Researcher: The target is a GP-PDE domain-containing protein from Bdellovibrionales: MQYIKHRINSLVELEKLPEGLGAELDLRAKSDSIYIHHDPFQSGDDFEDYLKLWVSRKRGTLILNTKEDGLEEEVLNLLGKYSVKDFFFLDTAFPTLVKWSLRKAEKRFAVRISEYEDIQVLNHFRAKLDWVWLDSFSGLPASPEILKQLNGFKVCLVSPELQSYAPEKIQEFKEQLGGYLDAVCTKLPEEWGWQK

The starting nanobody, numbered sequentially, is: QVQLVESGGGLVQAGGSLRLSCAASGFTGSIPVMRWYRQAPGKEREWVAAILSDGVSKYYADSVKGRFTISRDNAKNTVYLQMNSLKPEDTAVYYCNVDTKVSIFSREEYWGQGTQVTVSA

Co-folded model of the target and the binder:
Amino acid sequence: MQYIKHRINSLVELEKLPEGLGAELDLRAKSDSIYIHHDPFQSGDDFEDYLKLWVSRKRGTLILNTKEDGLEEEVLNLLGKYSVKDFFFLDTAFPTLVKWSLRKAEKRFAVRISEYEDIQVLNHFRAKLDWVWLDSFSGLPASPEILKQLNGFKVCLVSPELQSYAPEKIQEFKEQLGGYLDAVCTKLPEEWGWQK
Amino acid sequence: QVQLVESGGGLVQAGGSLRLSCAASGFTGSIPVMRWYRQAPGKEREWVAAILSDGVSKYYADSVKGRFTISRDNAKNTVYLQMNSLKPEDTAVYYCNVDTKVSIFSREEYWGQGTQVTVSA
């Protein structure tokens, strides 16, 4: 299972990231550059500088949360420049998801599945994109029936503490979901069984 | 076949200098990043430095900043580590490392055999 550290949004945070861990970060643009920040109307570190530091050590999967639509081509160009191949895009607008997965044959995207998305949406994307972003907003764990329908995708779980649950809920999610996961995005990788 | 061969290790007194080399052969195309690691007896292998193919993007562990300099010769696919102001704590086997593939479930990485550096008090 891949362990992906949530919201590593600065060079300083990336410097402290242990080897082998993945990272999730938030991407925005101004003018002709891509920078890193969760919130709009802010400044942040440069994404190209982040990629240079990314490849200086061994890493896990890179999750690219694009907070603005239309960044994908420039982000892919930068990823290619530094030979970063283990990544996926997150929170992609649905028309953009269709464009890249179905028309441009780029599979390294995630479709979100939670208690609010219709699970049948996966049938449109089978063999067209690689990832499911498995999320829960109302505290309901995914049922075994939902988990069986995720076959054919790599599954990244949103760890419960990221949705305002107490960290103790992680053990319950491990017991219910652990056999179905390819990755977890978390602030607490040790609670998921990661060891240095 | 891909090979990484380190050289330049040895015994040196504290405050001295050594220059390590790692020659890479059997690769097709350019090597995007070349790295140095070290492993002291009874400790985990730790990252020391990295250099990108541009020859100018260089990164160092805090423990070696200002004392070690990484460089590379792209024509020879060789990476160097100039180690100055050596301390007994730098005693370790030094390893060269390169990745050629990165995937979610598999990585092809290459390591050299290592070269011993011993720094006496």
């Amino acid at each position: 299972m891949q362990y992906i550290k949530h919201r590593i949004n600065s060079l300083v945070e990336l410097e402290k990231l242990p080897e082998g861990l993945g990272a999730e970060l938030d991407l925005r643009a101004k003018s002709d550059s891509i920078y890193i920040h969760h919130d709009p109307f802010q400044s942040g570190d440069d994404f190209e500088d982040y990629l240079k530091l990314w490849v200086s050590r061994k890493r896990g999967t890179l999750i690219l949360n694009t907070k603005e639509d239309g960044l994908e081509e420039e982000v892919l160009n930068l990823l290619g420049k530094y030979s970063v191949k283990d990544f996926f895009f997150l929170d992609t607008a649905f028309p953009t998801l269709v464009k890249w997965s179905l028309r441009k044959a780029e599979k390294r995207f995630a479709v979100r599945i939670s208690e609010y998305e219709d699970i049948q949406v996966l049938n449109h994307f089978r063999a067209k994109l690689d990832w499911v972003w498995l999320d829960s907003f109302s505290g309901l764990p995914a049922s075994p029936e939902i988990l069986k329908q995720l076959n054919g995708f790599k599954v990244c779980l949103v760890s419960p503490e990221l949705q305002s649950y107490a960290p103790e809920k992680i053990q319950e999610f491990k017991e219910q979901l652990g056999g179905y996961l390819d990755a977890v995005c978390t602030k607490l990788p040790e609670e998921w069984g990661w060891q240095k | 076949q891909v090979q990484l061969v380190e050289s330049g290790g040895g015994l040196v007194q504290a405050g001295g200098s050594l220059r390590l080399s790692c020659a890479a052969s059997g690769f097709t195309g350019s090597i995007p990043v070349m790295r140095w690691y070290r492993q002291a007896p009874g400790k985990e292998r730790e990252w020391v430095a990295a250099i990108l193919s541009d020859g100018v993007s260089k990164y160092y562990a805090d423990s070696v900043k200002g004392r070690f300099t990484i460089s590379r010769d792209n024509a020879k696919n060789t990476v160097y580590l100039q180690m100055n102001s050596l301390k007994p704590e730098d005693t370790a086997v030094y390893y060269c490392n390169v990745d050629t593939k990165v995937s979610i479930f598999s990585r092809e990485e290459y390591w050299g055999q290592g070269t011993q550096v011993t720094v006496s008090a």

Modeller: All structures and binding outcomes here are computed predictions, not measurements.

Researcher: In the binder's CDR2, Leu52 packs against target Lys52, Val55 and Tyr82, and Tyr59 against target Lys52, Leu53 and Ser56. Do p.Leu52Ala and p.Tyr59Phe raise, lower or preserve binding?

Modeller: They sharply lower predicted binding, leaving no reliable pose. Shortening the leucine probably removes hydrophobic packing, though the lost tyrosine hydroxyl may also matter.

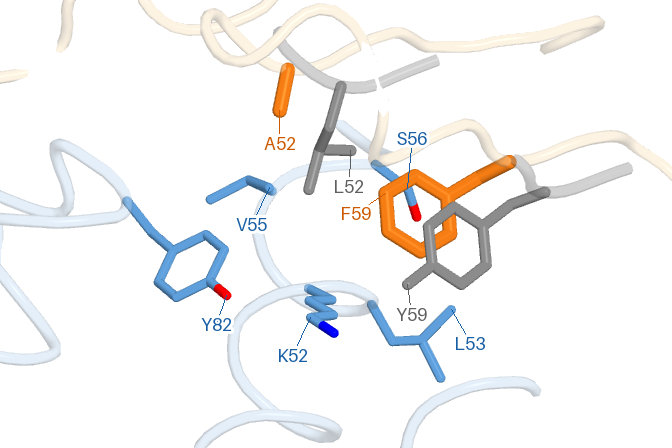
Replacements p.Leu52Ala and p.Tyr59Phe, old side chains gray and new orange, with target Lys52, Val55, Ser56 and Tyr82 in blue. Here and below, any dashes link polar atoms that lie close in one sampled model; some don't hold up in repeat predictions, and the text doesn't count them.

Researcher: Binder Ser57 grazes target Lys52, while Ile104 in CDR3 lies against target Asp86, Trp131 and Lys154. What affinity change is expected from p.Ser57Trp with p.Ile104Pro?

Modeller: A large predicted decrease, with no dependable placement. Tryptophan may crowd the interface, or proline may distort CDR3.

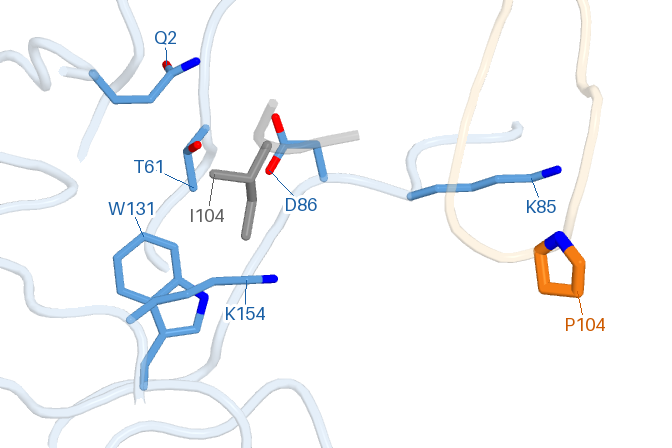
Replacement p.Ile104Pro with target Asp86, Trp131 and Lys154.

Researcher: Binder Pro32 in CDR1 rests on target Ser83, and binder Ser103 brushes target Asp86. True or false: p.Pro32Ser with p.Ser103Gly costs binding.

Modeller: True, predicted binding falls steeply and the pose becomes uncertain. Both replacements add backbone freedom, which may loosen the loops.

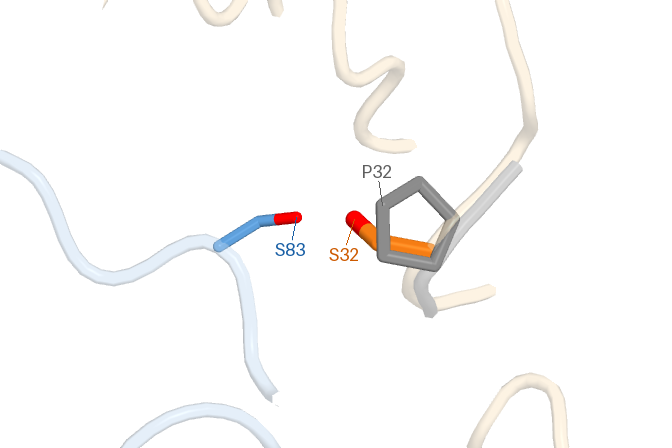
Replacement p.Pro32Ser with target Ser83.

Researcher: In CDR3, Phe105 packs against target Lys154, and Glu109 forms a salt bridge with target Lys58. Is p.Phe105Tyr with p.Glu109Asp a gain, loss or wash?

Modeller: A large predicted gain, making this variant the baseline. Binder Asp109 keeps the bridge, while Tyr105 has no stable contact. The shorter acid may hold the lysine more favorably, but the contacts do not explain so large a gain.

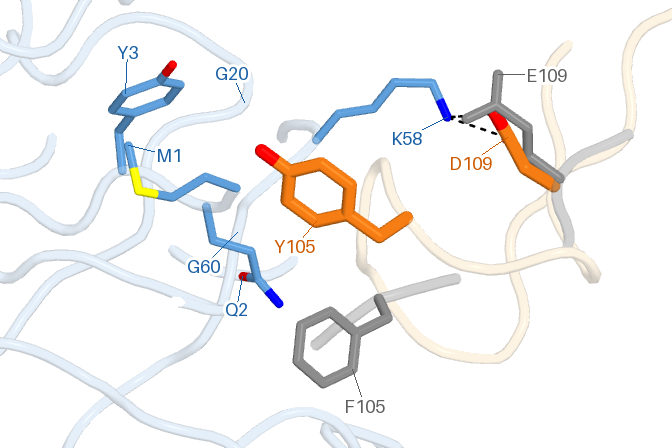
Replacements p.Phe105Tyr and p.Glu109Asp with target Gln2, Tyr3 and Lys58.

Researcher: Binder Ser57 still grazes target Lys52, and binder Ile104 now lacks a steady partner. If the baseline acquires p.Ser57Asp and p.Ile104Lys, which way does binding move?

Modeller: Downward, the prediction says. Binder Asp57 packs and pairs with target Lys52, and binder Lys104 just reaches target Asp86. The new salt bridge may not repay the cost of stripping water from charged groups.

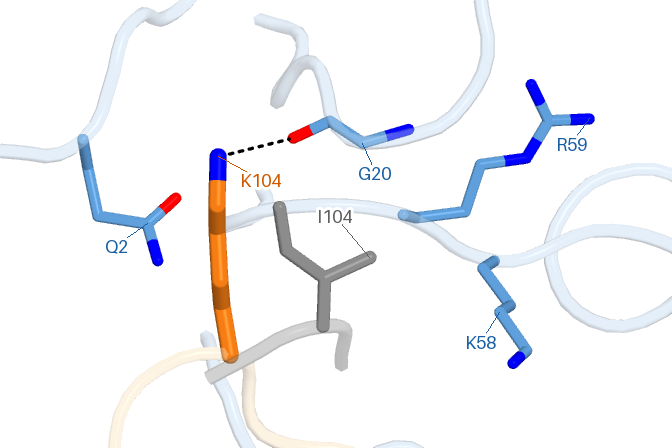
Replacement p.Ile104Lys with target Gln2, Gly20, Lys58 and Arg59.

Researcher: In CDR3, Lys101 leans on target Lys85, and Ser106 has no lasting contact. What do p.Lys101Pro and p.Ser106Tyr do to binding?

Modeller: They raise predicted binding, and both join the baseline. Binder Pro101 packs against target Ser83 and Lys85, while binder Tyr106 finds no steady partner. Binder Val33 gains contact with target Val55, and binder Pro32 leaves target Ser83. Stiffening the loop or removing a positive charge beside a lysine could help.

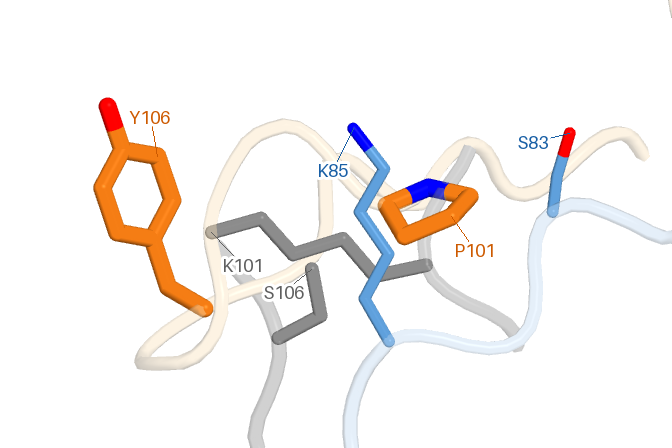
Replacements p.Lys101Pro and p.Ser106Tyr with target Ser83 and Lys85.

Researcher: Binder Leu52 sits against target Lys52, Val55 and Tyr82, with binder Ser57 skimming that lysine. What is the expected affinity change for p.Leu52Gln with p.Ser57Ala?

Modeller: A large predicted decrease, without a trustworthy pose. Both variants lacking the leucine fare badly, suggesting this patch needs nonpolar bulk, though neither changes it alone.

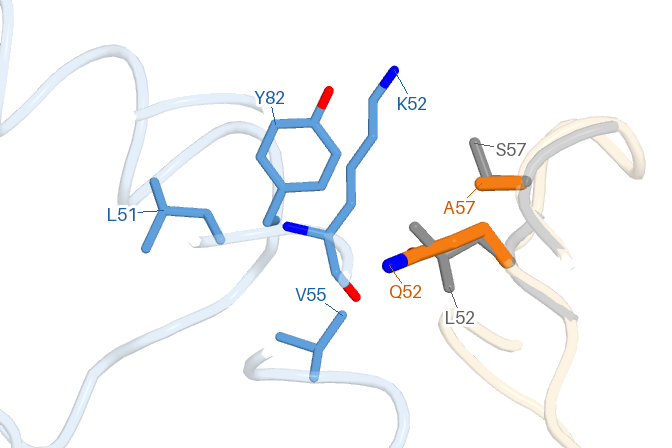
Replacements p.Leu52Gln and p.Ser57Ala with target Lys52, Val55 and Tyr82.

Researcher: Binder Asn97 lightly touches target Lys58, and binder Pro101 meets target Ser83 and Lys85. True or false: p.Asn97Asp with p.Pro101Tyr costs binding.

Modeller: False; predicted binding is retained, and the baseline stands. Binder Asp97 forms a salt bridge with target Lys58, and binder Tyr101 keeps only target Lys85. The pose shifts, with binder Val102 displacing Val33 on target Val55 and making a backbone hydrogen bond to target Arg59. These exchanges may cancel out.

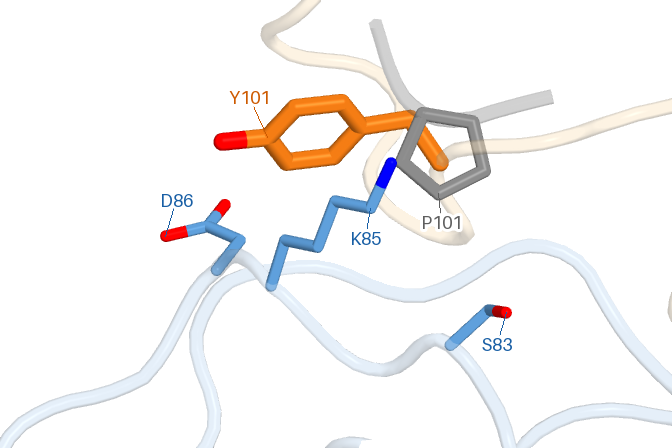
Replacement p.Pro101Tyr with target Ser83, Lys85 and Asp86.

Researcher: Binder Arg35 hydrogen-bonds to the backbone of target Val55 and Ser56, near the like-charged target Lys58. Binder Ala50 rests on that serine. Gain, loss or wash for p.Arg35Lys with p.Ala50Thr?

Modeller: A heavy predicted loss. Binder Thr50 adds a hydrogen bond to the serine's backbone, but Lys35 only skims the target, and binder Pro101 loses target Lys85. Lysine probably cannot reproduce the hydrogen bonds of arginine's broad guanidinium group, although threonine may share the blame.

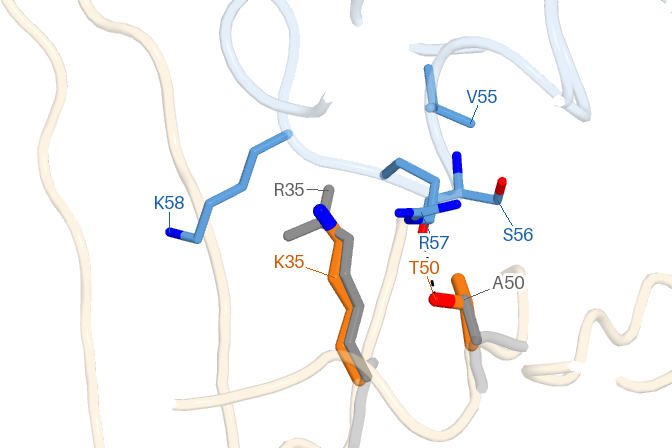
Replacements p.Arg35Lys and p.Ala50Thr with target Val55, Ser56, Arg57 and Lys58.

Researcher: Binder Val33 contacts target Val55, and binder Asp109 pairs with target Lys58. Where would p.Val33Met with p.Asp109Glu move binding?

Modeller: Far downward, as modelled, with no settled pose. Methionine may be too long here, and restoring glutamate may undo an earlier benefit; the effects cannot be separated.

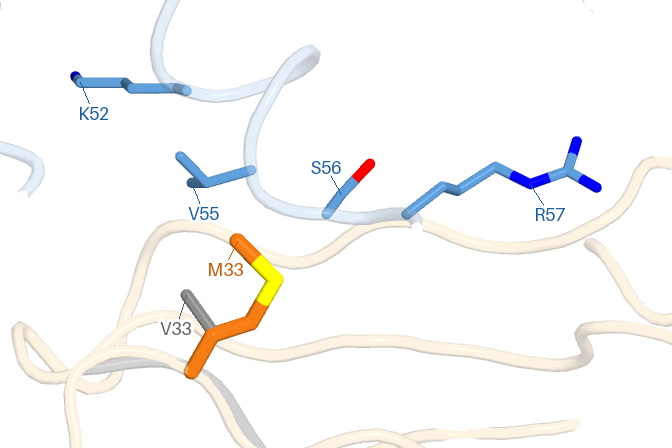
Replacement p.Val33Met with target Lys52, Val55 and Ser56.

Researcher: In CDR3, Ile104 now lies against target Arg108, and Arg107 has no steady partner. Do p.Ile104Lys and p.Arg107Ser raise, lower or preserve binding?

Modeller: They raise predicted binding and are carried forward. Binder Lys104 forms a salt bridge with target Glu106 and a backbone hydrogen bond with target Arg108, despite their like charges. Binder Ser107 brushes target Ser83 and Lys85. Binder Tyr37 and Ser103 gain backbone-mediated hydrogen bonds with target Lys58 and Lys85 respectively; binder Pro32 regains its packing as Val33 loses its own. The same lysine appears in an earlier losing variant, so its value probably depends on the surrounding residues.

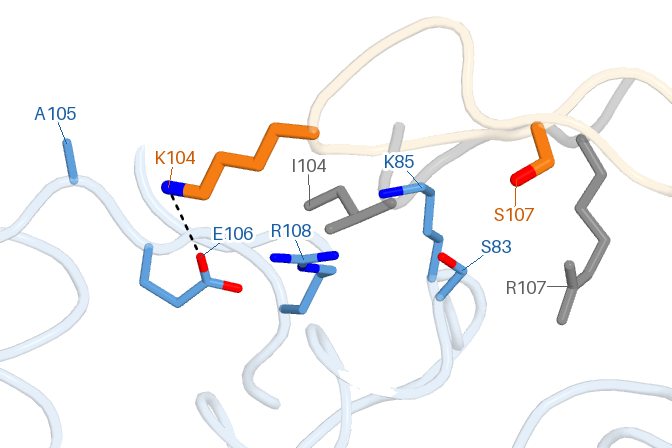
Replacements p.Ile104Lys and p.Arg107Ser with target Ser83, Lys85, Glu106 and Arg108.

Researcher: Binder Asn97 grazes target Lys58, as binder Ser107 does target Ser83 and Lys85. What affinity change is expected for p.Asn97Tyr with p.Ser107Glu?

Modeller: A large predicted decrease. Binder Tyr97 packs against target Lys58 and binder Glu107 against target Lys85. However, target Lys58 loses its salt bridge with binder Asp99 and its hydrogen bond with binder Tyr37, suggesting the bulky ring disrupts that network.

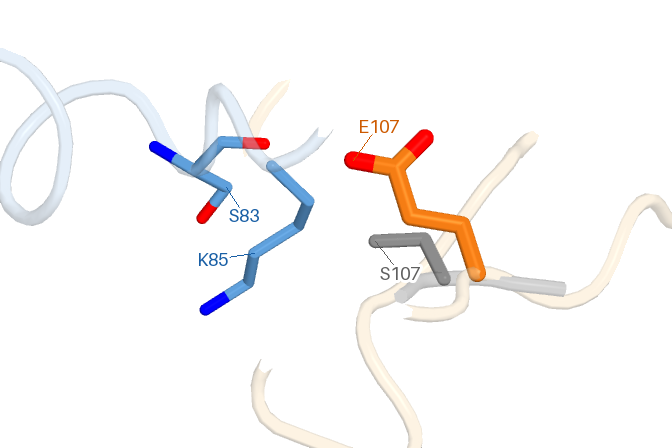
Replacement p.Ser107Glu with target Ser83 and Lys85.

Researcher: Binder Pro32 rests on target Ser83. Binder Tyr105 packs against target Arg108 and hydrogen-bonds to target Ala105's backbone. True or false: p.Pro32Leu with p.Tyr105Phe costs binding.

Modeller: False; predicted binding holds, and the baseline stays. Binder Leu32 reaches target Tyr82, and binder Phe105 keeps the arginine packing without the hydrogen bond. The hydroxyl seems dispensable, unless leucine compensates.

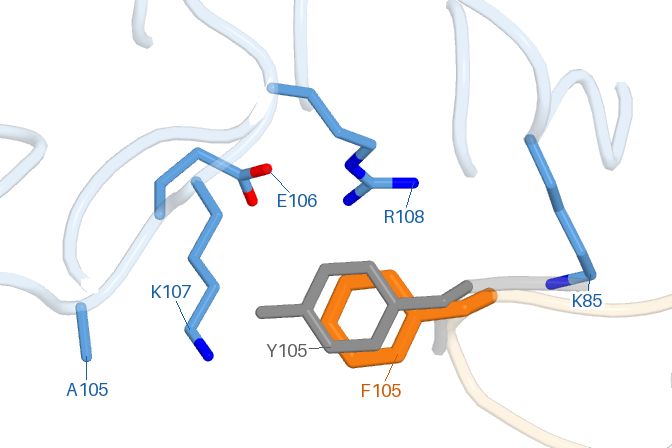
Replacement p.Tyr105Phe with target Ala105, Glu106 and Arg108.

Researcher: With binder Pro32 on target Ser83, and binder Lys104 engaging target Glu106 and Arg108, is p.Pro32Gln plus p.Lys104Asn a gain, loss or wash?

Modeller: A predicted wash, so neither is kept. Binder Gln32 skims target Lys81 and Ser83, while binder Asn104 retains the backbone bond with target Arg108. Relief of charge repulsion may offset the lost salt bridge.

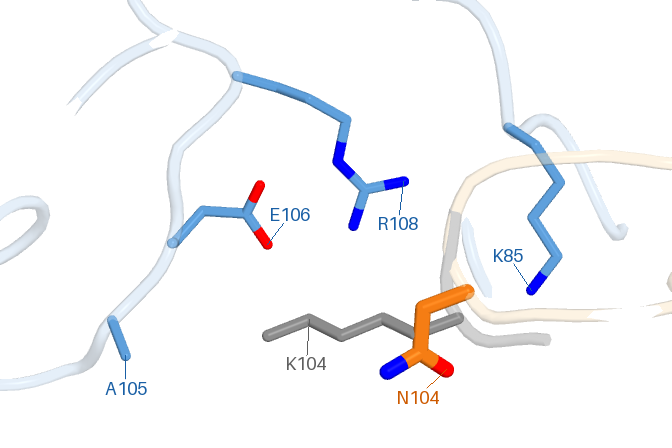
Replacement p.Lys104Asn with target Glu106 and Arg108.

Researcher: Binder Ser57 brushes target Lys52, and binder Tyr59 covers target Lys52, Leu53 and Ser56. Which way would p.Ser57Asp with p.Tyr59Asn move binding?

Modeller: Probably nowhere; the prediction is flat and the baseline unchanged. Binder Asp57 again pairs with target Lys52, while binder Asn59 packs against and hydrogen-bonds to target Ser56. Polar contacts may balance the lost aromatic packing.

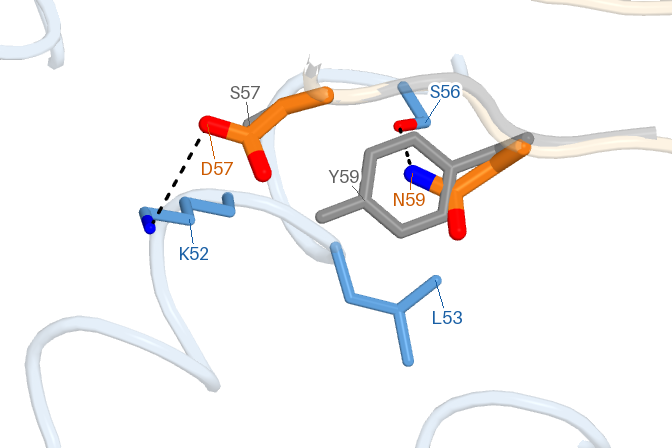
Replacements p.Ser57Asp and p.Tyr59Asn with target Lys52, Leu53 and Ser56.

Researcher: Binder Pro32 contacts target Ser83, and binder Tyr106 just reaches target Lys85. Do p.Pro32Leu and p.Tyr106Asp raise, lower or preserve binding?

Modeller: They preserve predicted binding and are not adopted. Binder Leu32 again meets target Tyr82, and binder Asp106 only grazes target Lys85, perhaps too peripherally for its charge to help.

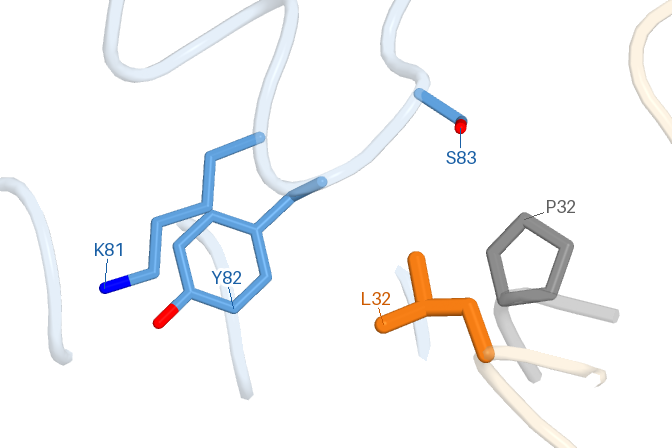
Replacement p.Pro32Leu with target Lys81, Tyr82 and Ser83.

Researcher: Which design is best overall?

Modeller: The one carrying p.Lys101Pro, p.Ile104Lys, p.Phe105Tyr, p.Ser106Tyr, p.Arg107Ser and p.Glu109Asp, all in CDR3. Its interface is confidently modelled, and its predicted binding far exceeds the start's: QVQLVESGGGLVQAGGSLRLSCAASGFTGSIPVMRWYRQAPGKEREWVAAILSDGVSKYYADSVKGRFTISRDNAKNTVYLQMNSLKPEDTAVYYCNVDTPVSKYYSEDYWGQGTQVTVSA

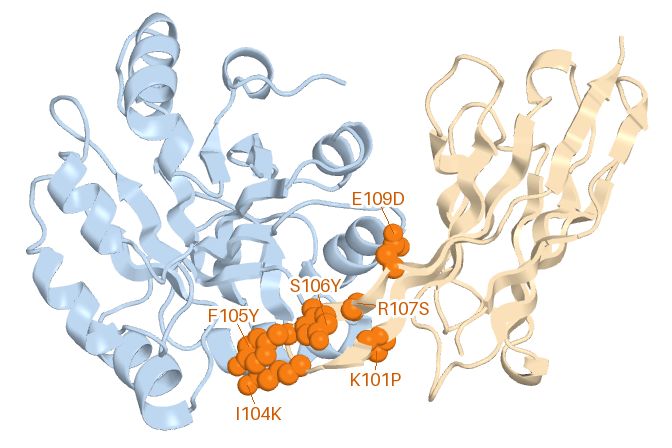
The final complex, target pale blue and binder pale orange, with side chains that differ from the start as orange spheres.

Researcher: What does this target want from a binder?

Modeller: The predictions favor surrounding target Lys58 with the binder's acidic Asp99 and Asp109 and aromatic Tyr37 and Trp111. Along the neighboring target helix, they favor the binder's nonpolar Leu52 and small Ala50 for packing, with its Arg35 and Trp47 donating hydrogen bonds to the backbone. In CDR3, they favor a polar residue at 104 and an aromatic ring at 105 beside target Arg108.

Binder positions 32, 59 and 106 tolerate some replacements. Since every variant changes two residues, the cautions are inferences: avoid shrinking Leu52 or making it polar, replacing Arg35, adding bulk at binder positions 33 or 97, or lengthening Asp109. An extra salt bridge does not guarantee better predicted binding.